Editing an antibody against a bacterial ferredoxin

A proline on a short helix, with another proline three residues away on either side, marks the site considered here. The target is a bacterial ferredoxin family protein, and the binder is an antibody Fv. Structures and outcomes alike come from computation, so every gain or loss in binding is a prediction rather than a measurement.

Target sequence: MERKEKFKGKGPGILFPIVDFNKCSGAGPCIPACPFDVFELKSINETDKKGLNWVGKLKTKFNNKKAYVVQADLCNACGLCVIACPEKAIKLKAR

Starting design: VH: EVQLQQSGPELVQPGASVKISCKTSGYNFTRNRMHWVKQSHGKSLEWIGGIRTRRDKPSYKQSFKDKATLTVDKSSSTAYMELNSLTSEDSAVYYCATHTYVYWGQGTLVTVSA VL: DILLTQSPAILSVSPGERVSFSCRASQSVAIALHWFQQRINGSPRLLIEYIPRLFSGIPSRFSGSGSGTDFTLTINSVESEDIADYYCQQRYTEIGTFGSGTKLEIK

Co-folded model of the target and the binder:
């Protein structure tokens, strides 16, 4: 299902969400926002944990969950995940 | 054009079961979730559950876990909700809706009579 | 579960009046608060998706405001076609809780 709003719903494979784990608090509202099941809330893995700056490490100490992009190819560029994130941790980027 | 067409009204006796269908068209059924919502007389809307159609994976509000069963038929792009062990408290209009709640079915009236 | 309480249960107004609907959440839902209109014998219709975003095709007389726990839907000049029940919904969690509803009447 496509949306005809702010990001114009450019179709699968054109844009992808990128989650900044330093900003992501693990609150999870991107999950209900995404029509296409692109995200999953998972405990941050050790590789990604090593890449955190000081702010990201502090947030992860309080909540180790992050929004992982698990089905990027399903993204239809609707932008609801960007709007829904209270931490502004999500951007849509071109491949 | 997106359409969600629900099966017609049901008049049933207490203790029976009913299975409501929600036939969809005009969008990619397997790339979406389907939600089911109860509206009792007195007009509250109550989320029953939702189903990830691609994985055939339902989730339920706790109060409906033993009442409702959500399934899909991917080949016909149809979602189903079965309600079991019906009582008068189950009399309501039941809706299907797409994940964003932009598209809704027309509603199915279920009346449970003595 | 997040409880959404709408007040008042009934609003009675004259055509052309400004009317406001209140929705209060039992815990913060940030801006993940949506509004629906339901006319008699109709299905719910999405008005506002992630406060204050007006959904495509909805008349500009509708607007939404608020964040966190206190939210308002406003119709700045009520028309007869606006006679309906109005519901808020939170989309902060996967459950997607609806409010208790407010009925709009024309006196």
């Amino acid at each position: 299902m496509e949306r005809k709003e702010k990001f114009k719903g450019k179709g699968p494979g054109i844009l992808f969400p990128i989650v900044d784990f330093n900003k992501c608090s693990g609150a999870g509202p991107c999950i209900p926002a995404c029509p296409f099941d692109v995200f999953e809330l998972k405990s941050i893995n050790e590789t990604d944990k090593k890449g955190l700056n000081w702010v990201g490490k502090l947030k992860t100490k309080f909540n180790n969950k992050k929004a992982y992009v698990v089905q990027a190819d399903l993204c239809n560029a609707c932008g609801l995940c960007v709007i829904a994130c209270p931490e502004k941790a999500i951007k849509l980027k071109a491949r | 054009e997106v359409q969600l067409q629900q099966s017609g009204p049901e008049l049933v006796q207490p203790g029976a079961s009913v299975k409501i269908s929600c036939k969809t068209s005009g969008y990619n059924f397997t790339r979406n979730r389907m939600h089911w919502v109860k509206q009792s007389h007195g007009k509250s809307l109550e989320w029953i559950g939702g189903i990830r159609t691609r994985r055939d994976k339902p989730s339920y509000k706790q109060s409906f876990k033993d009442k409702a069963t959500l399934t899909v038929d991917k080949s016909s792009s149809t979602a189903y909700m079965e309600l079991n062990s019906l009582t008068s408290e189950d009399s309501a209009v039941y809706y299907c809706a797409t994940h964003t709640y932009v598209y809704w079915g027309q509603g199915t009236l279920v009346t449970v009579s003595a | 579960d997040i409880l959404l309480t709408q007040s008042p249960a009934i609003l009675s107004v004259s055509p052309g009046e400004r009317v406001s609907f209140s929705c209060r959440a039992s815990q913060s839902v940030a801006i993940a608060l949506h509004w629906f209109q339901q006319r008699i014998n109709g299905s719910p219709r999405l008005l506002i998706e992630y406060i204050p975003r007006l959904f495509s095709g909805i008349p500009s007389r509708f607007s939404g405001s608020g964040s966190g726990t206190d939210f308002t839907l406003t119709i700045n000049s009520v028309e007869s076609e606006d006679i309906a029940d109005y519901y808020c919904q939170q989309r902060y969690t996967e459950i997607g809780t609806f409010g208790s509803g407010t009925k709009l009447e024309i006196k």

The prefixes H: and L: mark the binder's heavy and light chains, and unprefixed residues belong to the target. Numbering is sequential along each chain, not by an antibody convention. Each round edits the reference, the best design so far, and is compared with it.

Round 1. The edits are H:tyrosine 103 to valine, in CDR-H3, and L:threonine 93 to alanine, in CDR-L3. The old residues only graze Met1 and Pro32, the central proline, respectively. Predicted binding is essentially unchanged, and the reference stays. H:Val103 has no lasting contact and L:Ala93 still brushes Pro32, so there was probably little to lose.

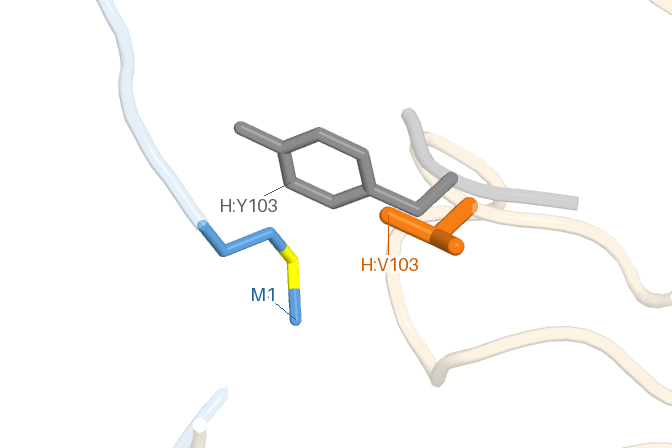
H:tyrosine 103 to valine near Met1, with the old side chain gray, the new one orange and the target blue. In every panel, a dashed line is a polar contact in that particular model; the text follows the consensus of the predictions, so the two can differ.

Round 2. This round changes L:tyrosine 50 to tryptophan and L:arginine 91 to tyrosine. L:Tyr50, in CDR-L2, lies against Ala33, Leu80, Ile83 and Ala84, while L:Arg91, in CDR-L3, hydrogen-bonds to the Pro32 backbone. The pair is expected to hurt and is dropped. The tryptophan keeps the alanines but loses Leu80 and Ile83, and L:Tyr91 rests on Pro32 without the bond. Either loss could outweigh the salt bridges that CDR-H2 gains.

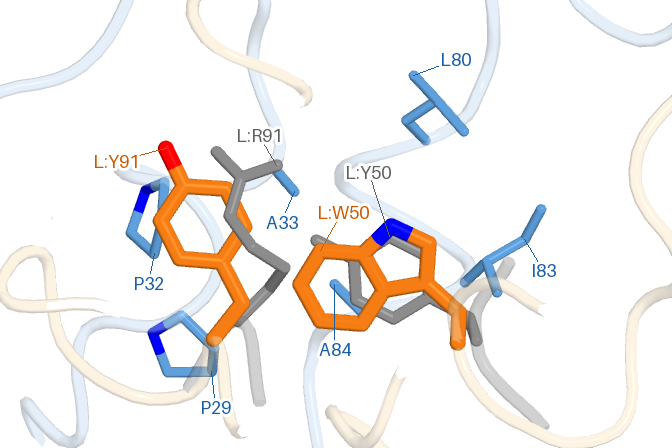
L:tyrosine 50 to tryptophan and L:arginine 91 to tyrosine, with Pro32, Ala33, Leu80, Ile83 and Ala84.

Round 3. Here the edits are H:arginine 54 to proline, at a CDR-H2 residue that skims Leu74, and L:tyrosine 50 to phenylalanine, on the same nonpolar patch. The design ranks worse. H:Pro54 makes no stable contact, and L:Phe50, like tryptophan, loses Leu80 and Ile83. Tyrosine may fit this patch particularly well, though a loop stiffened by proline could also be responsible.

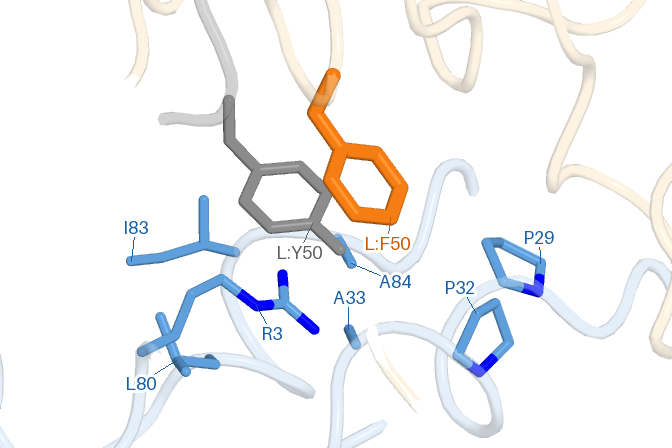
L:tyrosine 50 to phenylalanine, with Ala33, Leu80, Ile83 and Ala84.

Round 4. The single edit is L:arginine 91 to proline, replacing the donor to the Pro32 backbone. The ranking hardly moves, and the reference is retained. The proline only brushes Pro32, but H:Arg33 now bonds to that backbone, giving up its salt bridge with Asp37. This rearrangement may compensate for the missing donor.

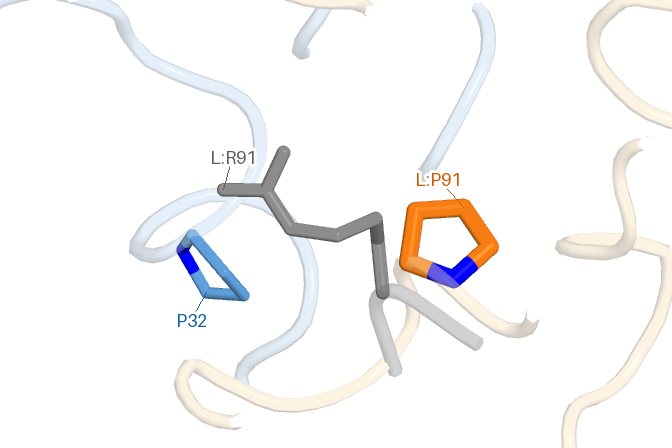
L:arginine 91 to proline beside Pro32.

Round 5. In CDR-H1, the edit is H:arginine 31 to isoleucine. The arginine lies against Pro12 and Phe36 and hydrogen-bonds to the Leu74 backbone. The result is a better predicted binder and becomes the reference. H:Ile31 keeps only Phe36, but its neighbor H:Asn32 now bonds to the Cys34 backbone and contacts Asp37, and H:Arg54 replaces H:Arg33 in a salt bridge with Asp37. A compact hydrophobic side chain probably suits the phenyl ring and lets the loop settle against the target.

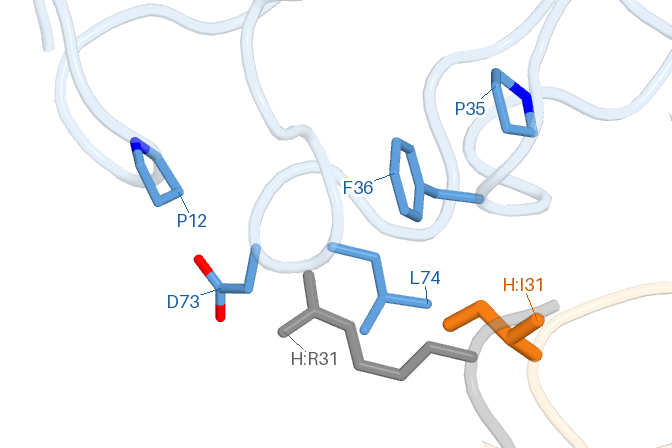
H:arginine 31 to isoleucine, with Pro12, Phe36 and Leu74.

Round 6. The edits are L:phenylalanine 55 to leucine and L:arginine 91 to threonine. The first residue, in CDR-L2, grazes Arg3; the second now packs against Pro32 as well as bonding to it. Together they are expected to hurt and are not kept. L:Leu55 lightly touches Arg3 and Lys6, L:Thr91 scarcely reaches Pro32, and H:Arg54 loses its salt bridge. The shorter side chain at L:91 is the likelier cause, but this round cannot separate the two.

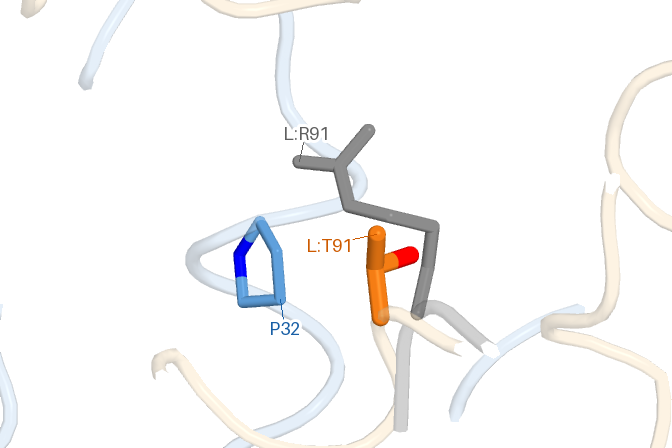
L:arginine 91 to threonine beside Pro32.

Round 7. This round makes H:arginine 54 to glycine and H:threonine 100 to isoleucine. The arginine pairs with Asp37, and the threonine, in CDR-H3, hydrogen-bonds to Glu2 and contacts Arg3 and Pro35. A poorer predicted binder results. Glycine offers Asp37 nothing, isoleucine retains only Pro35, and H:Asn32 loses its contacts. Both edits remove polar partners from acidic residues, so either may account for the decline.

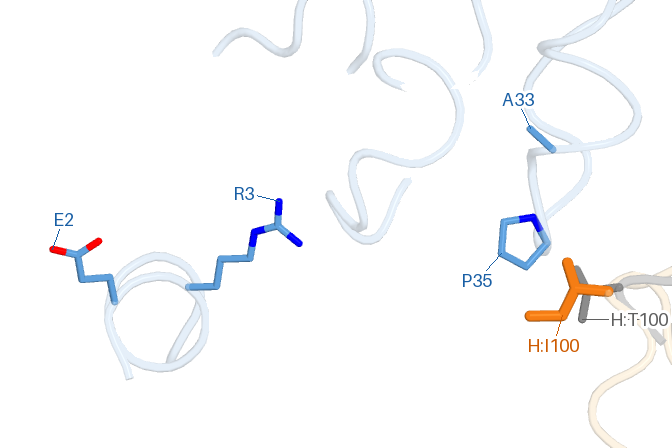
H:threonine 100 to isoleucine, with Glu2, Arg3 and Pro35.

Round 8. The edits are H:tyrosine 27 to glutamate, at a CDR-H1 position without lasting contact, and H:tyrosine 103 to phenylalanine, at a residue that now lies against Glu2. The variant ranks worse. H:Glu27 remains out of contact and H:Phe103 shifts to Arg3, while H:Ile31 leaves Phe36 and H:Asn32 loses its backbone bond. The glutamate may unsettle CDR-H1, though the lost hydroxyl at H:103 could matter too.

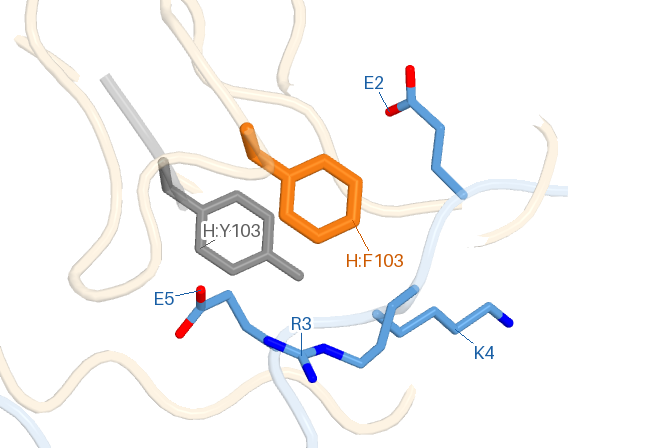
H:tyrosine 103 to phenylalanine, with Glu2 and Arg3.

Round 9. The edit L:arginine 91 to threonine is made alone, again replacing the bond and packing at Pro32. It is expected to hurt, and arginine stays. Threonine makes only glancing contact, and H:Asn32 loses Cys34 and Asp37. This edit is therefore enough to explain round 6. Because proline was tolerated on the earlier reference, the cost probably depends on how neighboring loops adjust, and not only on the hydrogen bond.

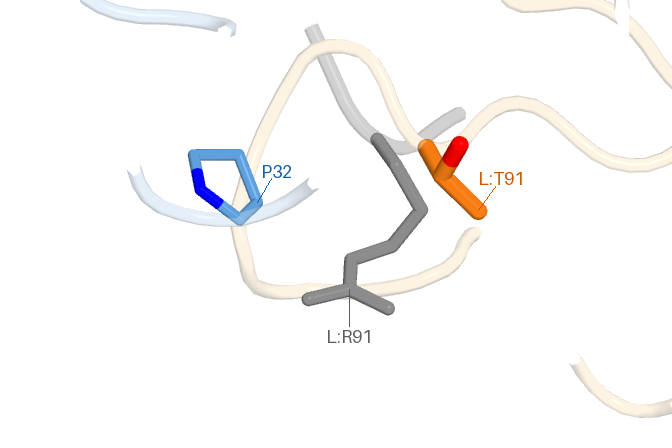
L:arginine 91 to threonine as a single edit, beside Pro32.

Round 10. The edit is L:leucine 54 to proline, at a CDR-L2 residue with no persistent target contact. It is expected neither to help nor to hurt, and is not adopted. The proline also stays clear of the target, which may explain the tolerance. H:Tyr27 and H:His99 pick up contacts with Glu2, without evident benefit.

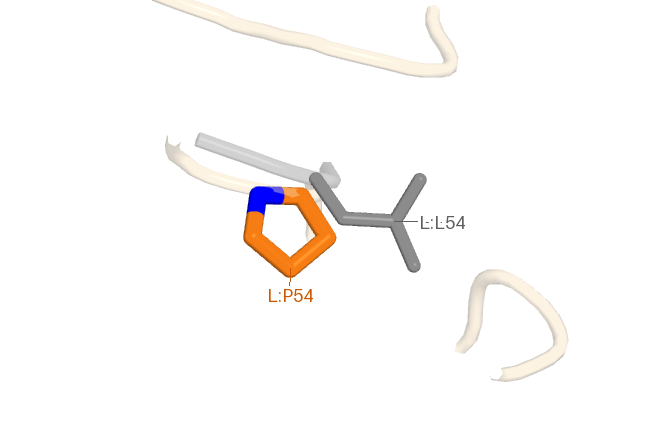
L:leucine 54 to proline, with no target residue close enough to draw.

Round 11. In CDR-L3, the edit is L:tyrosine 92 to tryptophan. The tyrosine covers Ala27, Pro29 and Pro86. The variant ranks level with the reference, which stands. Tryptophan covers the same residues, suggesting that this surface accepts either aromatic ring and gains little from the larger one.

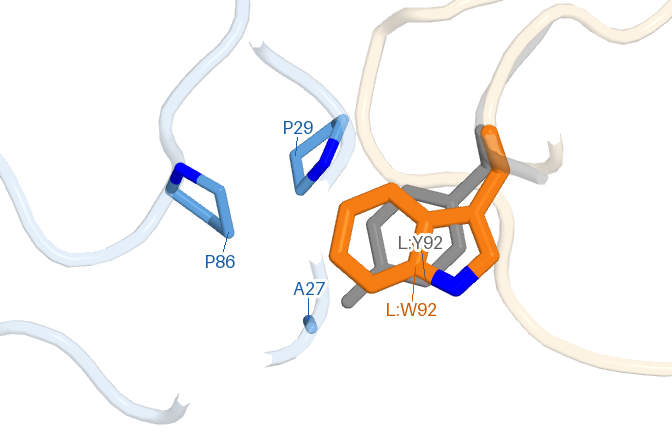
L:tyrosine 92 to tryptophan, with Ala27, Pro29 and Pro86.

Round 12. Next is L:tyrosine 92 to serine, replacing the same ring over Ala27, Pro29 and Pro86. This is a poorer predicted binder. Serine only skims Ala27, Gly28 and Pro29. A hydroxyl alone apparently cannot replace the packing of a flat ring against prolines.

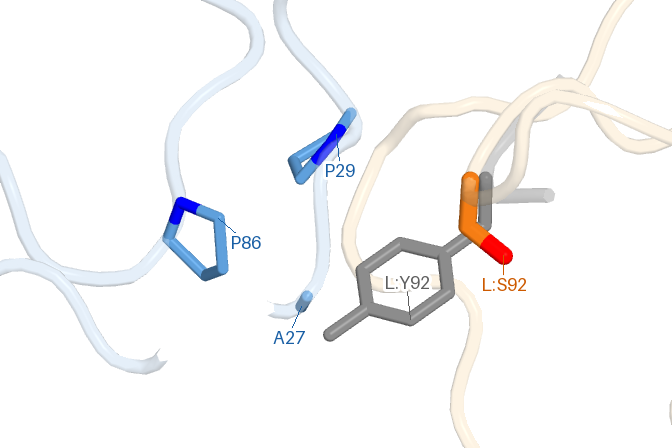
L:tyrosine 92 to serine, with Ala27, Pro29 and Pro86.

Round 13. The edit L:tyrosine 92 to alanine puts a methyl group at those same contacts. It ranks worse, so tyrosine remains. Alanine just grazes Pro29, and L:Ile31 loses contact with Ile83. With small polar and small nonpolar residues both disfavored, and tryptophan tolerated, the position seems to need a broad side chain.

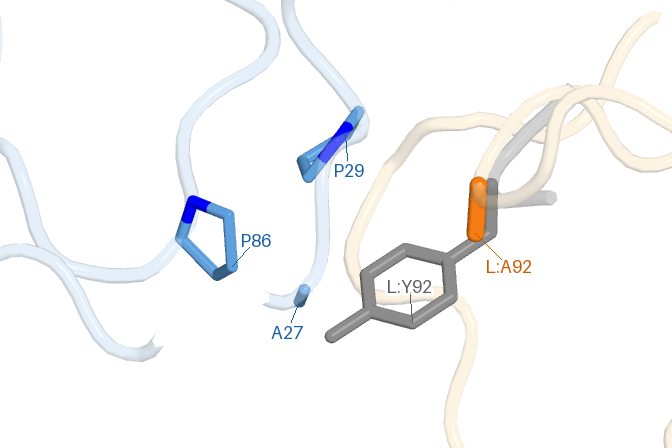
L:tyrosine 92 to alanine, with Ala27, Pro29 and Pro86.

Round 14. The edits are H:arginine 52 to proline and L:arginine 53 to histidine, one in each chain's second CDR. H:Arg52 forms a salt bridge with Asp37; L:Arg53 forms one with Glu5 but sits near the like charge of Arg3. The combination is expected to hurt. H:Pro52 hardly touches Asp37, L:His53 rests on Lys6 and Phe7, and H:Asn32 loses its contacts. The lost salt bridges probably outweigh any relief from repulsion, although the edits' shares are unknown.

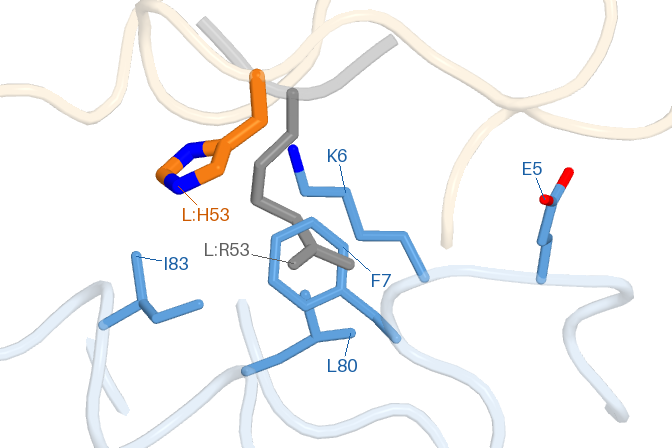
L:arginine 53 to histidine, with Glu5, Lys6 and Phe7.

Round 15. This round pairs H:glycine 26 to tryptophan, at a CDR-H1 residue that brushes Met1, with L:tyrosine 50 to tryptophan, over Ala33, Leu80, Ile83 and Ala84. The design ranks far worse. H:Trp26 only grazes Glu2, while L:Trp50 gains Pro29 and Pro32 but again loses Leu80 and Ile83. H:Asn32 also loses its contacts. Replacing a flexible glycine with a bulky residue may distort CDR-H1 and compound a poorer fit at L:50, but neither edit is tested alone.

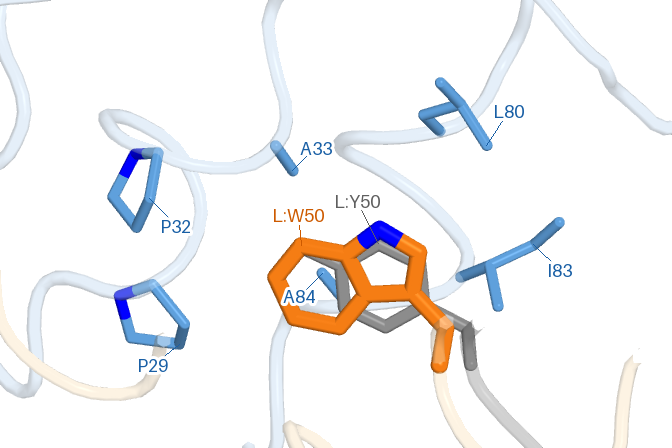
L:tyrosine 50 to tryptophan, with Pro29, Pro32, Ala33, Leu80, Ile83 and Ala84.

Round 16. Both edits lie in CDR-L2: L:proline 52 to asparagine and L:phenylalanine 55 to leucine. The proline has no stable contact, and the phenylalanine skims Arg3. The pair is expected to help and becomes the reference. The new side chains engage the target no more than the old ones, so their contacts do not explain the gain. Elsewhere, H:Tyr27 gains Glu2, H:Ile31 gains Met1 and H:Arg52 packs against Asp37, while H:Arg54 loses its salt bridge. A change in loop shape may reseat the antibody, but neither edit can be credited separately.

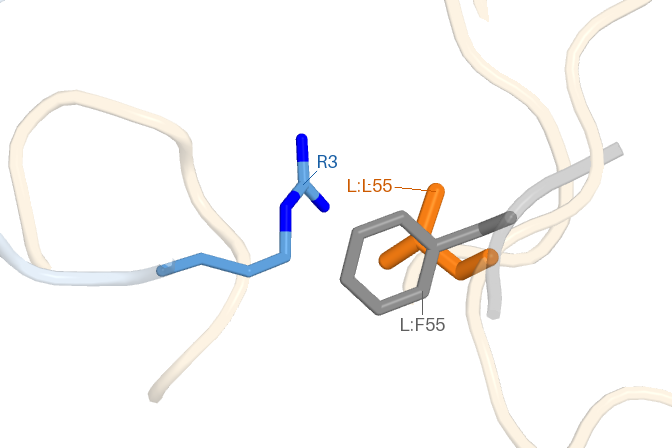
L:phenylalanine 55 to leucine near Arg3, with the old binder laid onto the new pose.

The best design overall carries H:arginine 31 to isoleucine, L:proline 52 to asparagine and L:phenylalanine 55 to leucine. It is a far better predicted binder than the start, although its modelled interface is only moderately confident.

Final design: VH: EVQLQQSGPELVQPGASVKISCKTSGYNFTINRMHWVKQSHGKSLEWIGGIRTRRDKPSYKQSFKDKATLTVDKSSSTAYMELNSLTSEDSAVYYCATHTYVYWGQGTLVTVSA VL: DILLTQSPAILSVSPGERVSFSCRASQSVAIALHWFQQRINGSPRLLIEYINRLLSGIPSRFSGSGSGTDFTLTINSVESEDIADYYCQQRYTEIGTFGSGTKLEIK

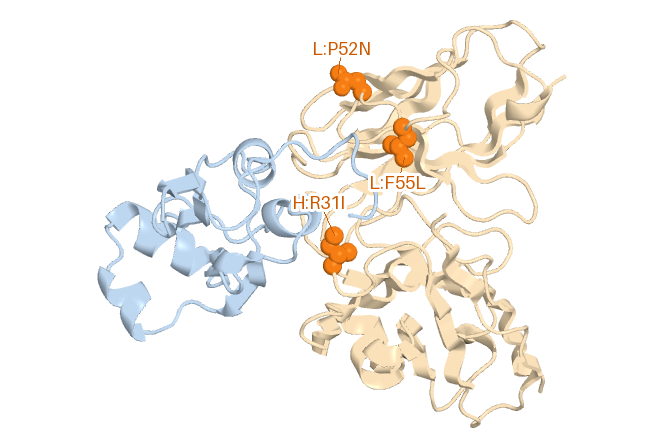
The final complex, with the target pale blue, the binder pale orange and side chains that differ from the start as orange spheres.

On the target's nonpolar surface, the predictions favor a compact hydrophobic residue at H:31 against Phe36 and an aromatic ring at L:92 over Ala27, Pro29 and Pro86. They also favor keeping arginine at L:91 beside Pro32, with H:Asn32 and H:His99 donating hydrogen bonds to the backbone from Pro32 to Pro35.

The charged residues appear to want complementary partners. In the final model, H:Arg52, H:Arg55 and H:Lys57 meet the acidic pair Asp37 and Glu40, H:Thr98 and H:Thr100 hydrogen-bond to Glu2, and L:Glu49 pairs with Arg3. These roles rest on modelled contacts and, at most, paired edits.

The clearest things to avoid are small residues at L:92 and threonine at L:91. Less directly, the predictions discourage removing partners of the acidic residues, adding bulk at H:26, or replacing L:Tyr50, although that tyrosine is not among the final model's main contacts.